Mutating an antibody Fv against a carrier domain-containing protein

The starting design is an antibody Fv that sits across the N-terminal and C-terminal ends of its target, a carrier domain-containing protein.

Target: MTKQELEAVLAEALRRIAPDVDVAEIDGDGDLRQEFDIDSIDFLNLITALGKRFSLPIPEEDYPRLRSFAAIVDYLGEKVV

Starting design: VH: QVQLQESGPGLVKPSETLSLTCTVSGFDMEIIGWHWVRQAPGKGLEWLGVIYENGLITYNTPFTSRLTISVDTSKNQFSLKLSSVTAADTAVYYCAREVQLQGPHWGQGTLVTVSS VL: EIVLTQSPDFQSVTPKEKVTITCRASQSLSSWLHWYQQKPDQSPKLLIKHGSTLQSGIPSRFSGSGSGTDFTLTINSLEAEDAATYYCQQIYSDPLTFGQGTKLEIK

Modelled complex:
């Protein structure tokens, strides 16, 4: 899977949690909760959806690594590429 | 086991269309994308294009006017058509596909010679 | 288009030597780069994925390092069967691109 493909999958998952997301304006290094005004439940739903999409267990100890769009892409790149 | 096999005519006349098929067998895993890559004799690898499971297709820029990539899911076949070929299109053609957690799997390649 | 430039183009090496091959990208890739080995009349074989992850079944004498624009493939103690052409490939964005290749020969 290329980075571009993985970004597309993540953006789609994020839009399902926060439908008003503008993909072209995502700040890759920005904190997702601040950038898209999502709460802890939305974040968990996002991580659960990604785990299901990739058949990848994402342990809670890894959640601190998953704060930004770019950080999640790098995490998934490490785990699924 | 995932197995990829390219097939098609080994010889194509100039100005005609090169057609190749990649047959996929033994595959039960989630597939992310199907790629075509070629290598002219004695030269490096050249990426041609991809079709993803969501239907998105991207071609390498020099090939956008001549290249068509398609999938026939009923036959587990992935196809390439390259129109208006010249001697510069002589190459070994590889199909490859991305497999989650294992990276790309490559076919054995098939030589296509463009000659009159 | 992301251009990958490998160095050297060709290297004649003695068995058991340490060999390094570099790949420089025209823009940052973070770690979205693969390394391949290709022997004559064979398809490319994946060695290193995502900058530094050793592919299953590849000998531990192979390693990958670097991120951003500068990447290195290292063969820590070269063996005769390592004579091949080596390619880097960026998987950062379409169109995917390869380096021009580095051919290793045994002295």

Every structure and every effect on binding described here comes from computation, not experiment. Numbering is sequential along each chain; binder residues carry VH or VL, and unprefixed residues are the target's.

VL W32 lies against T2, K3, L6, V73, G77 and V81, while VL CDR3 pairs with the backbone of K3 and Q4. VH CDR3 reaches M1, F54 and V80, and VH E30 and VH E53 form salt bridges with R53. This is the first baseline, meaning the best design so far, on which each new design is built.

The model says VL S93G leaves the interface about as strong, so the baseline stays. Serine only grazes Q4, and glycine grazes T2 and Q4, suggesting that this side chain contributes little.

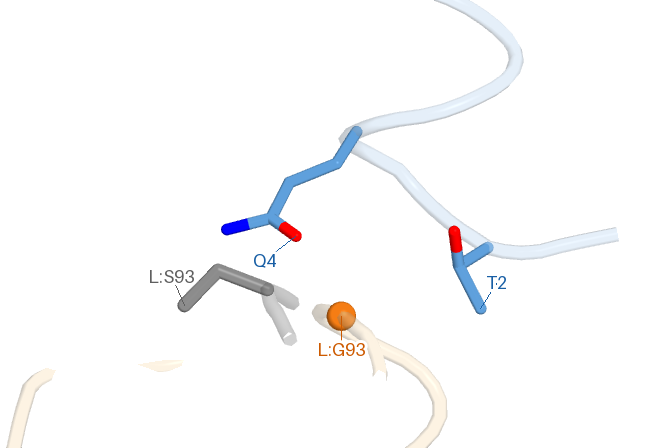
VL S93G near T2 and Q4, with the old side chain gray, the new one orange and target residues blue. In every panel, a dashed line is a polar contact in that particular model; a bond that most other predictions lack is treated as absent in the text.

If VH Q100P+L101G is tested, it is predicted to come out ahead, and it becomes the baseline. VH Q100 packs against F54 and hydrogen-bonds to its backbone, whereas proline only brushes it. Glycine gives up leucine's packing against V80 but keeps the backbone hydrogen bond and adds one to K79. A rigid proline beside a flexible glycine may fit the loop to the target's backbone, though neither mutation can be credited alone.

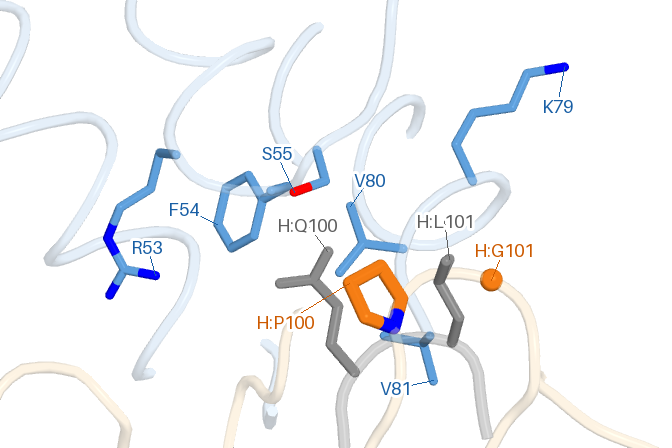
VH Q100P+L101G beside F54, K79 and V80.

Let's talk about VH I32M + VL Y92V. Predicted binding hardly changes, and the pair is not kept. Methionine loses isoleucine's contact with M1. Valine preserves tyrosine's packing against K3 and its backbone bonds to K3 and Q4, so the aromatic ring seems dispensable.

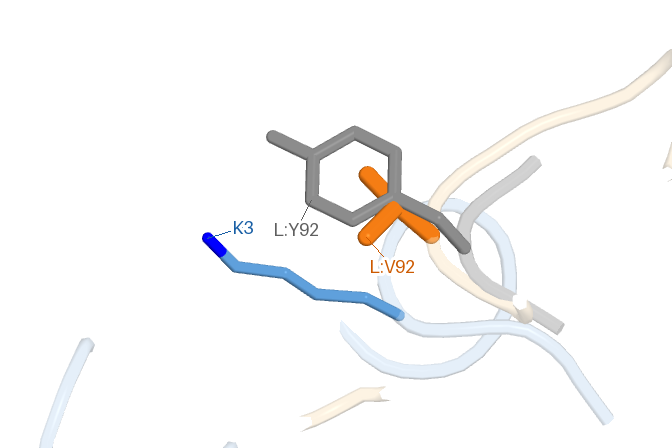
VL Y92V beside K3.

VL W32E+H50N makes the Fv bind far worse in the prediction. Tryptophan spans both terminal helices, and histidine rests on G77. The mutant cannot be placed reliably, so its contacts are unknown, but a charged glutamate plausibly suits the nonpolar L6 and V73 poorly.

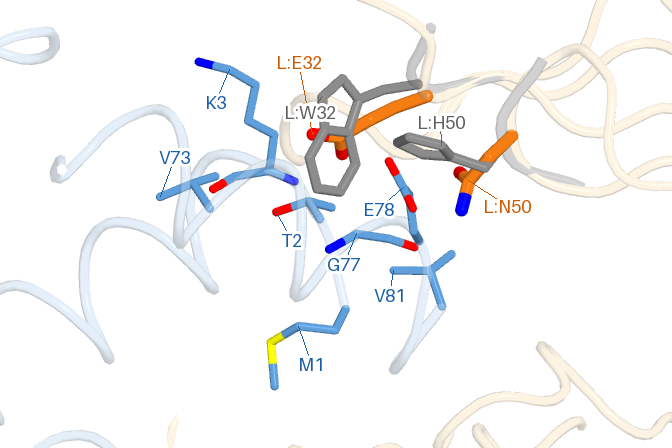
VL W32E+H50N laid onto the baseline's pose, near K3, V73, G77 and E78.

The model says VL W32Y weakens the interface. Its pose is uncertain too, but this single mutation isolates the tryptophan's value. Aromatic character appears insufficient: the smaller, more polar tyrosine probably cannot cover the same patch.

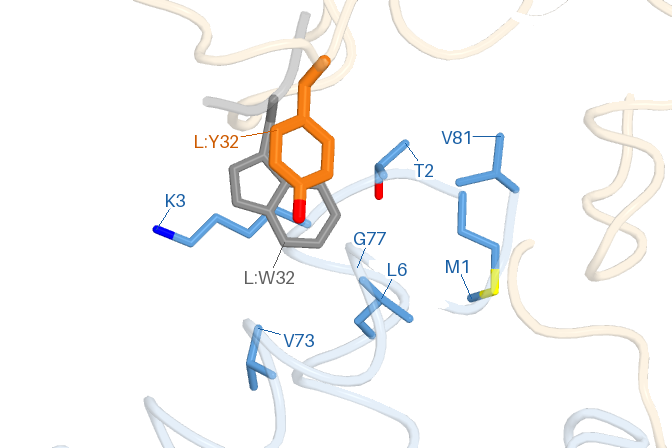
VL W32Y among K3, L6, V73 and G77.

If VH N54H is tested, it is expected to finish level with the baseline, which stays. Asparagine hydrogen-bonds to E5, while histidine instead bonds to and lies against R53, apparently an even trade.

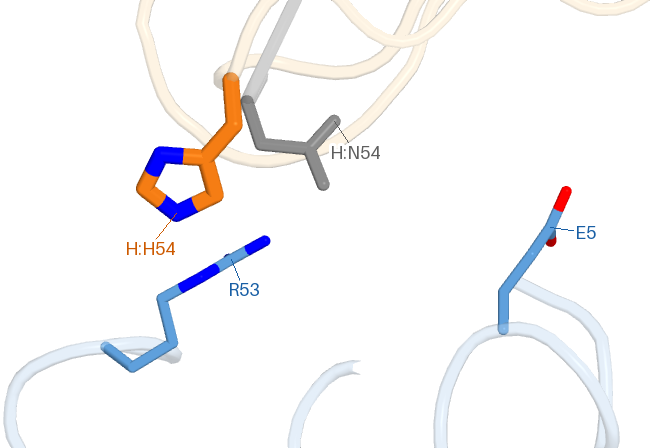
VH N54H with E5 and R53.

Consider VH G101L+G103M. It hurts predicted binding badly. In the baseline, VH G101 bonds to the backbone of K79 and V80, and VH G103 skims V81. No dependable pose emerges for the mutant; the added bulk may crowd the target's C-terminus or reshape the loop.

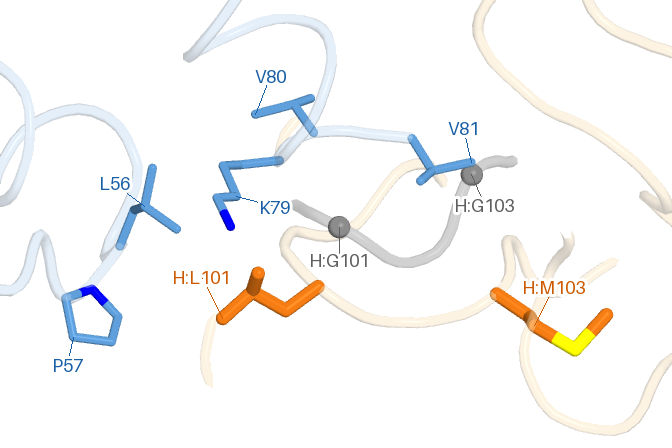
VH G101L+G103M near L56, P57, K79, V80 and V81.

VH E98A + VL S93D leaves the Fv binding much the same in the model, and is not kept. Alanine still touches M1 but cannot make glutamate's hydrogen bond to its backbone. Aspartate turns serine's packing against Q4 into a hydrogen bond, and VH E30 gains a salt bridge with R53, which may offset the loss.

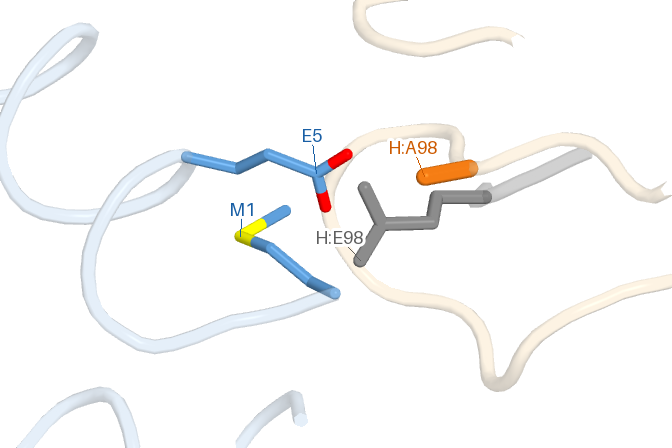
VH E98A near M1 and E5, with the old binder laid onto the new pose.

The model says VL H50T+I91K leaves the interface about as strong, so the baseline holds. Threonine rests on E78 where histidine rests on G77. Lysine retains isoleucine's backbone bond to K3 and its contact with V81, perhaps using its long nonpolar stem.

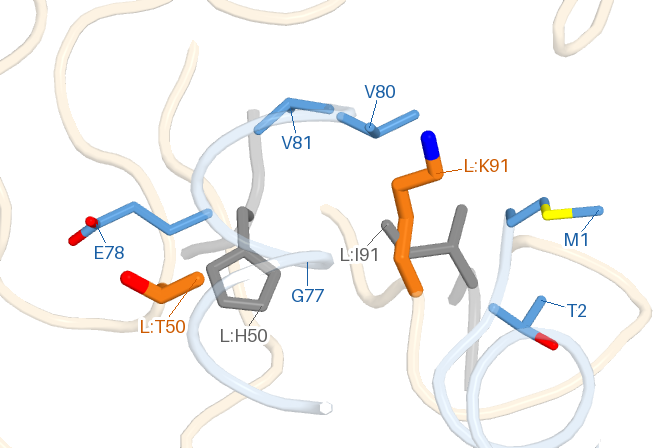
VL H50T+I91K near G77, E78 and V81.

If VH G103V + VL W32T is tested, it is predicted to fall far behind the baseline. The pose is unreliable, but threonine is probably too small to replace tryptophan across the helices. Valine also adds bulk near V81, so either mutation could contribute.

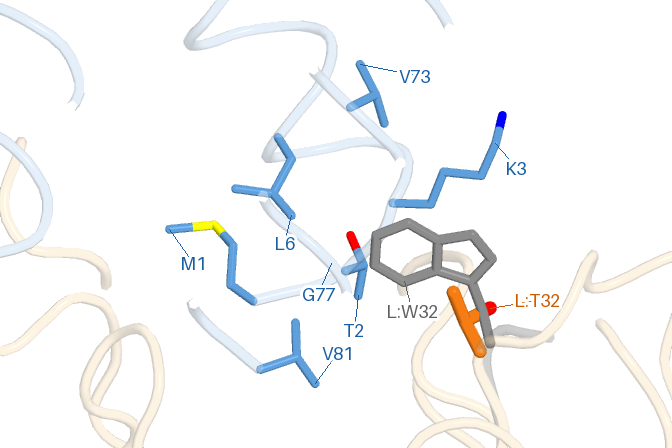
VL W32T laid onto the baseline's pose, near K3, L6, V73 and G77.

Let's turn to VH I32R+G101D. It hurts predicted binding. Isoleucine's contact with M1 and glycine's backbone bonds to K79 and V80 give way to an uncertain pose. Placing charges beside the nonpolar M1 and V80 is a possible cause.

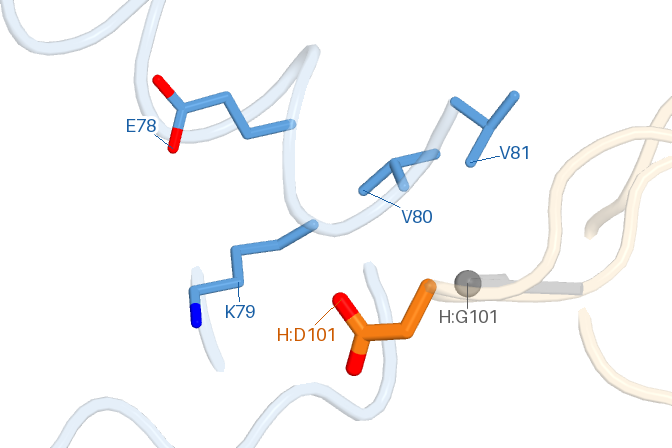
VH G101D near E78, K79, V80 and V81.

VH I31F makes the Fv bind better in the prediction, and joins VH Q100P+L101G in the baseline. Neither isoleucine nor phenylalanine touches the target steadily, although VL K49 gains contact with V81. Direct contacts do not explain this improvement.

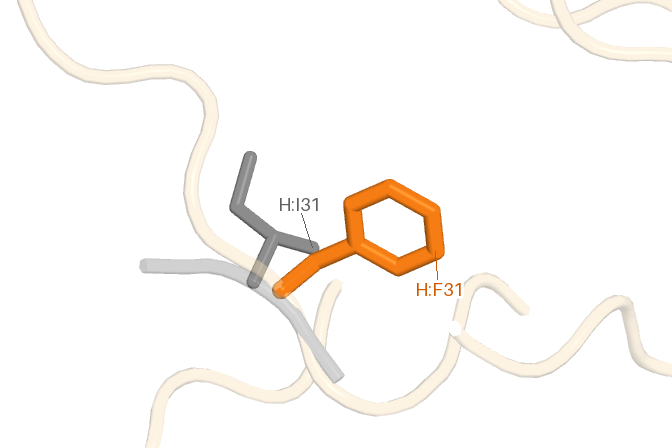
VH I31F, with no target residue close enough to draw.

The model says VH G101S + VL I91R greatly weakens the interface. Serine bonds to the backbone of S55 instead of V80, hinting that the loop shifts, and VH E98 stops packing against M1. Arginine keeps the backbone bond to K3, but its share of the loss cannot be separated.

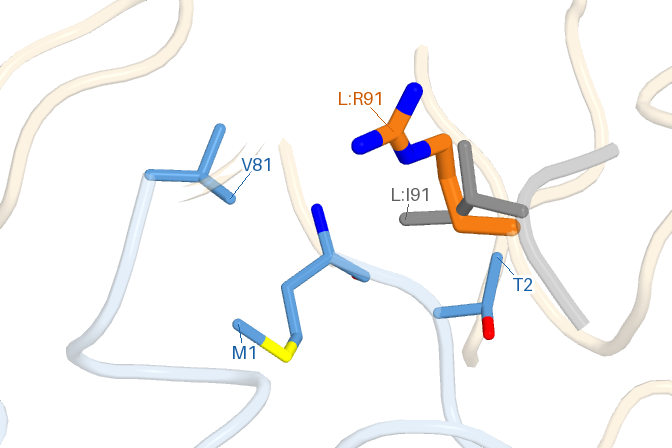
VL I91R near M1, T2 and V81.

If VH P104E + VL I91S is tested, it is expected to trail the baseline by a wide margin. Neither proline nor glutamate holds a steady target contact, while serine keeps the K3 backbone bond and adds packing against T2. The contacts leave this drop unexplained.

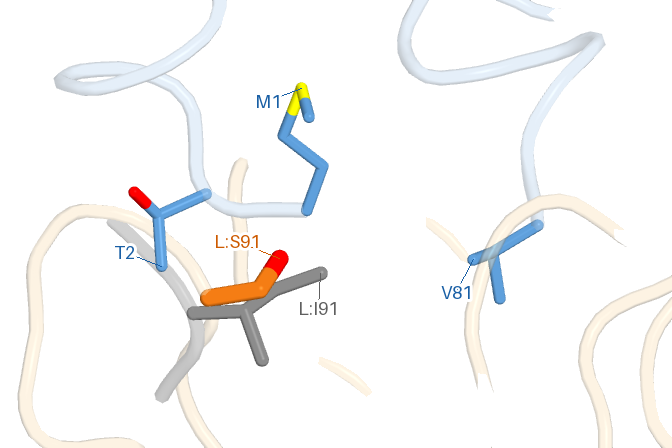
VL I91S near M1, T2 and V81.

Take VH P100S + VL W32Q. It sharply reduces predicted binding. In the current baseline, proline lies against F54 and tryptophan covers L6, V73 and G77. The mutant's placement is unresolved, but both changes put polar groups where nonpolar packing may be needed.

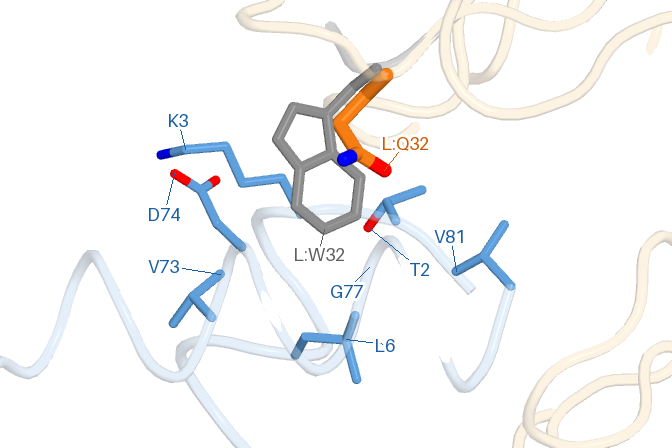
VL W32Q laid onto the baseline's pose, near L6, V73, D74 and G77.

VH E98I+G101E makes the modelled binding far worse. Isoleucine contacts V81 rather than holding M1, and the new glutamate lies against L56 and P57, with its backbone bonded to K79 instead of V80. VL D94 also ends up near the like-charged E5. A displaced loop and charge repulsion may both contribute.

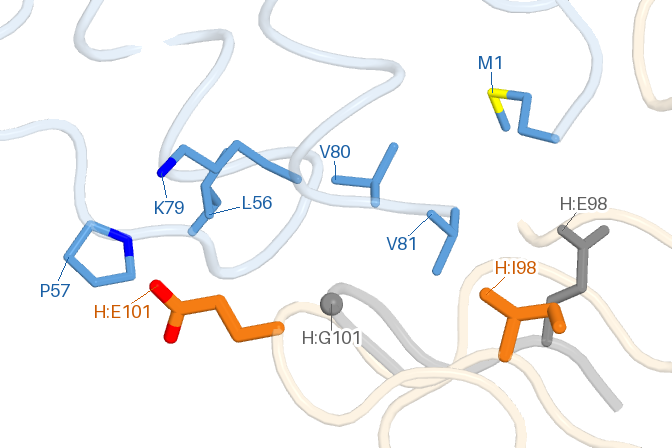
VH E98I+G101E near M1, L56, P57, K79 and V81.

The model says VL S30D+D94S strengthens the interface, and this design becomes the baseline. VL S30 has no steady contact, whereas aspartate there forms a salt bridge with K3. VL D94 grazes T2 and Q4; its serine replacement grazes T2 and E5, and VH Y52 gains a hydrogen bond to E5. Together, the mutations plausibly help by moving negative charge away from a glutamate and toward a lysine.

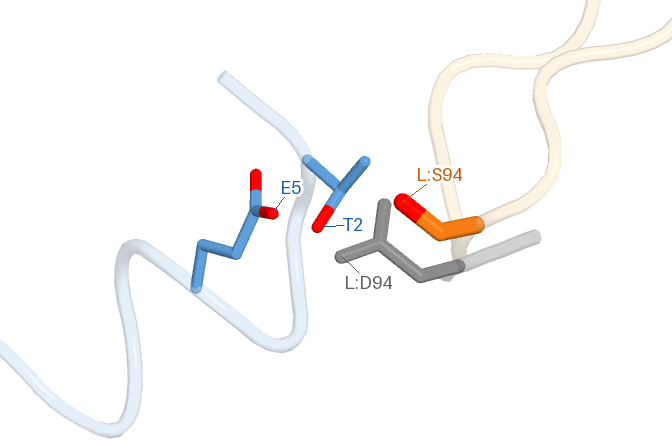
VL D94S beside T2 and E5.

The best design overall carries VH I31F+Q100P+L101G and VL S30D+D94S. It is predicted to bind far better than the start, with moderate confidence in its modelled interface.

Final design: VH: QVQLQESGPGLVKPSETLSLTCTVSGFDMEFIGWHWVRQAPGKGLEWLGVIYENGLITYNTPFTSRLTISVDTSKNQFSLKLSSVTAADTAVYYCAREVPGQGPHWGQGTLVTVSS VL: EIVLTQSPDFQSVTPKEKVTITCRASQSLDSWLHWYQQKPDQSPKLLIKHGSTLQSGIPSRFSGSGSGTDFTLTINSLEAEDAATYYCQQIYSSPLTFGQGTKLEIK

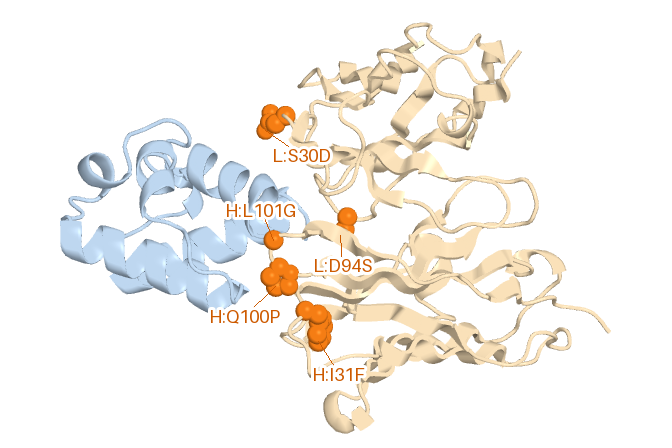
The whole final complex, with the target pale blue, the binder pale orange and side chains that differ from the start as orange spheres.

Against this target, the predictions favor tryptophan at VL 32, spanning the patch around L6, V73 and G77. Every design replacing it fares worse, even with tyrosine alone. They also favor VH P100 with VH G101, whose backbone meets V80. Every design replacing that glycine falls behind, although each carries another mutation. VH F31 is preferred for reasons the contacts do not reveal.

VL 91 and VL 92 hold the target's N-terminal end through backbone bonds and tolerate some side-chain changes, while VH I32 and VH Y52 supply packing against M1. Around these contacts, the favored design pairs VL D30 with K3 and VH E53 with R53, and keeps VL 94 neutral near E5. The predictions argue against shrinking VL W32 or making it polar, and against adding bulk or charge to the glycines of VH CDR3.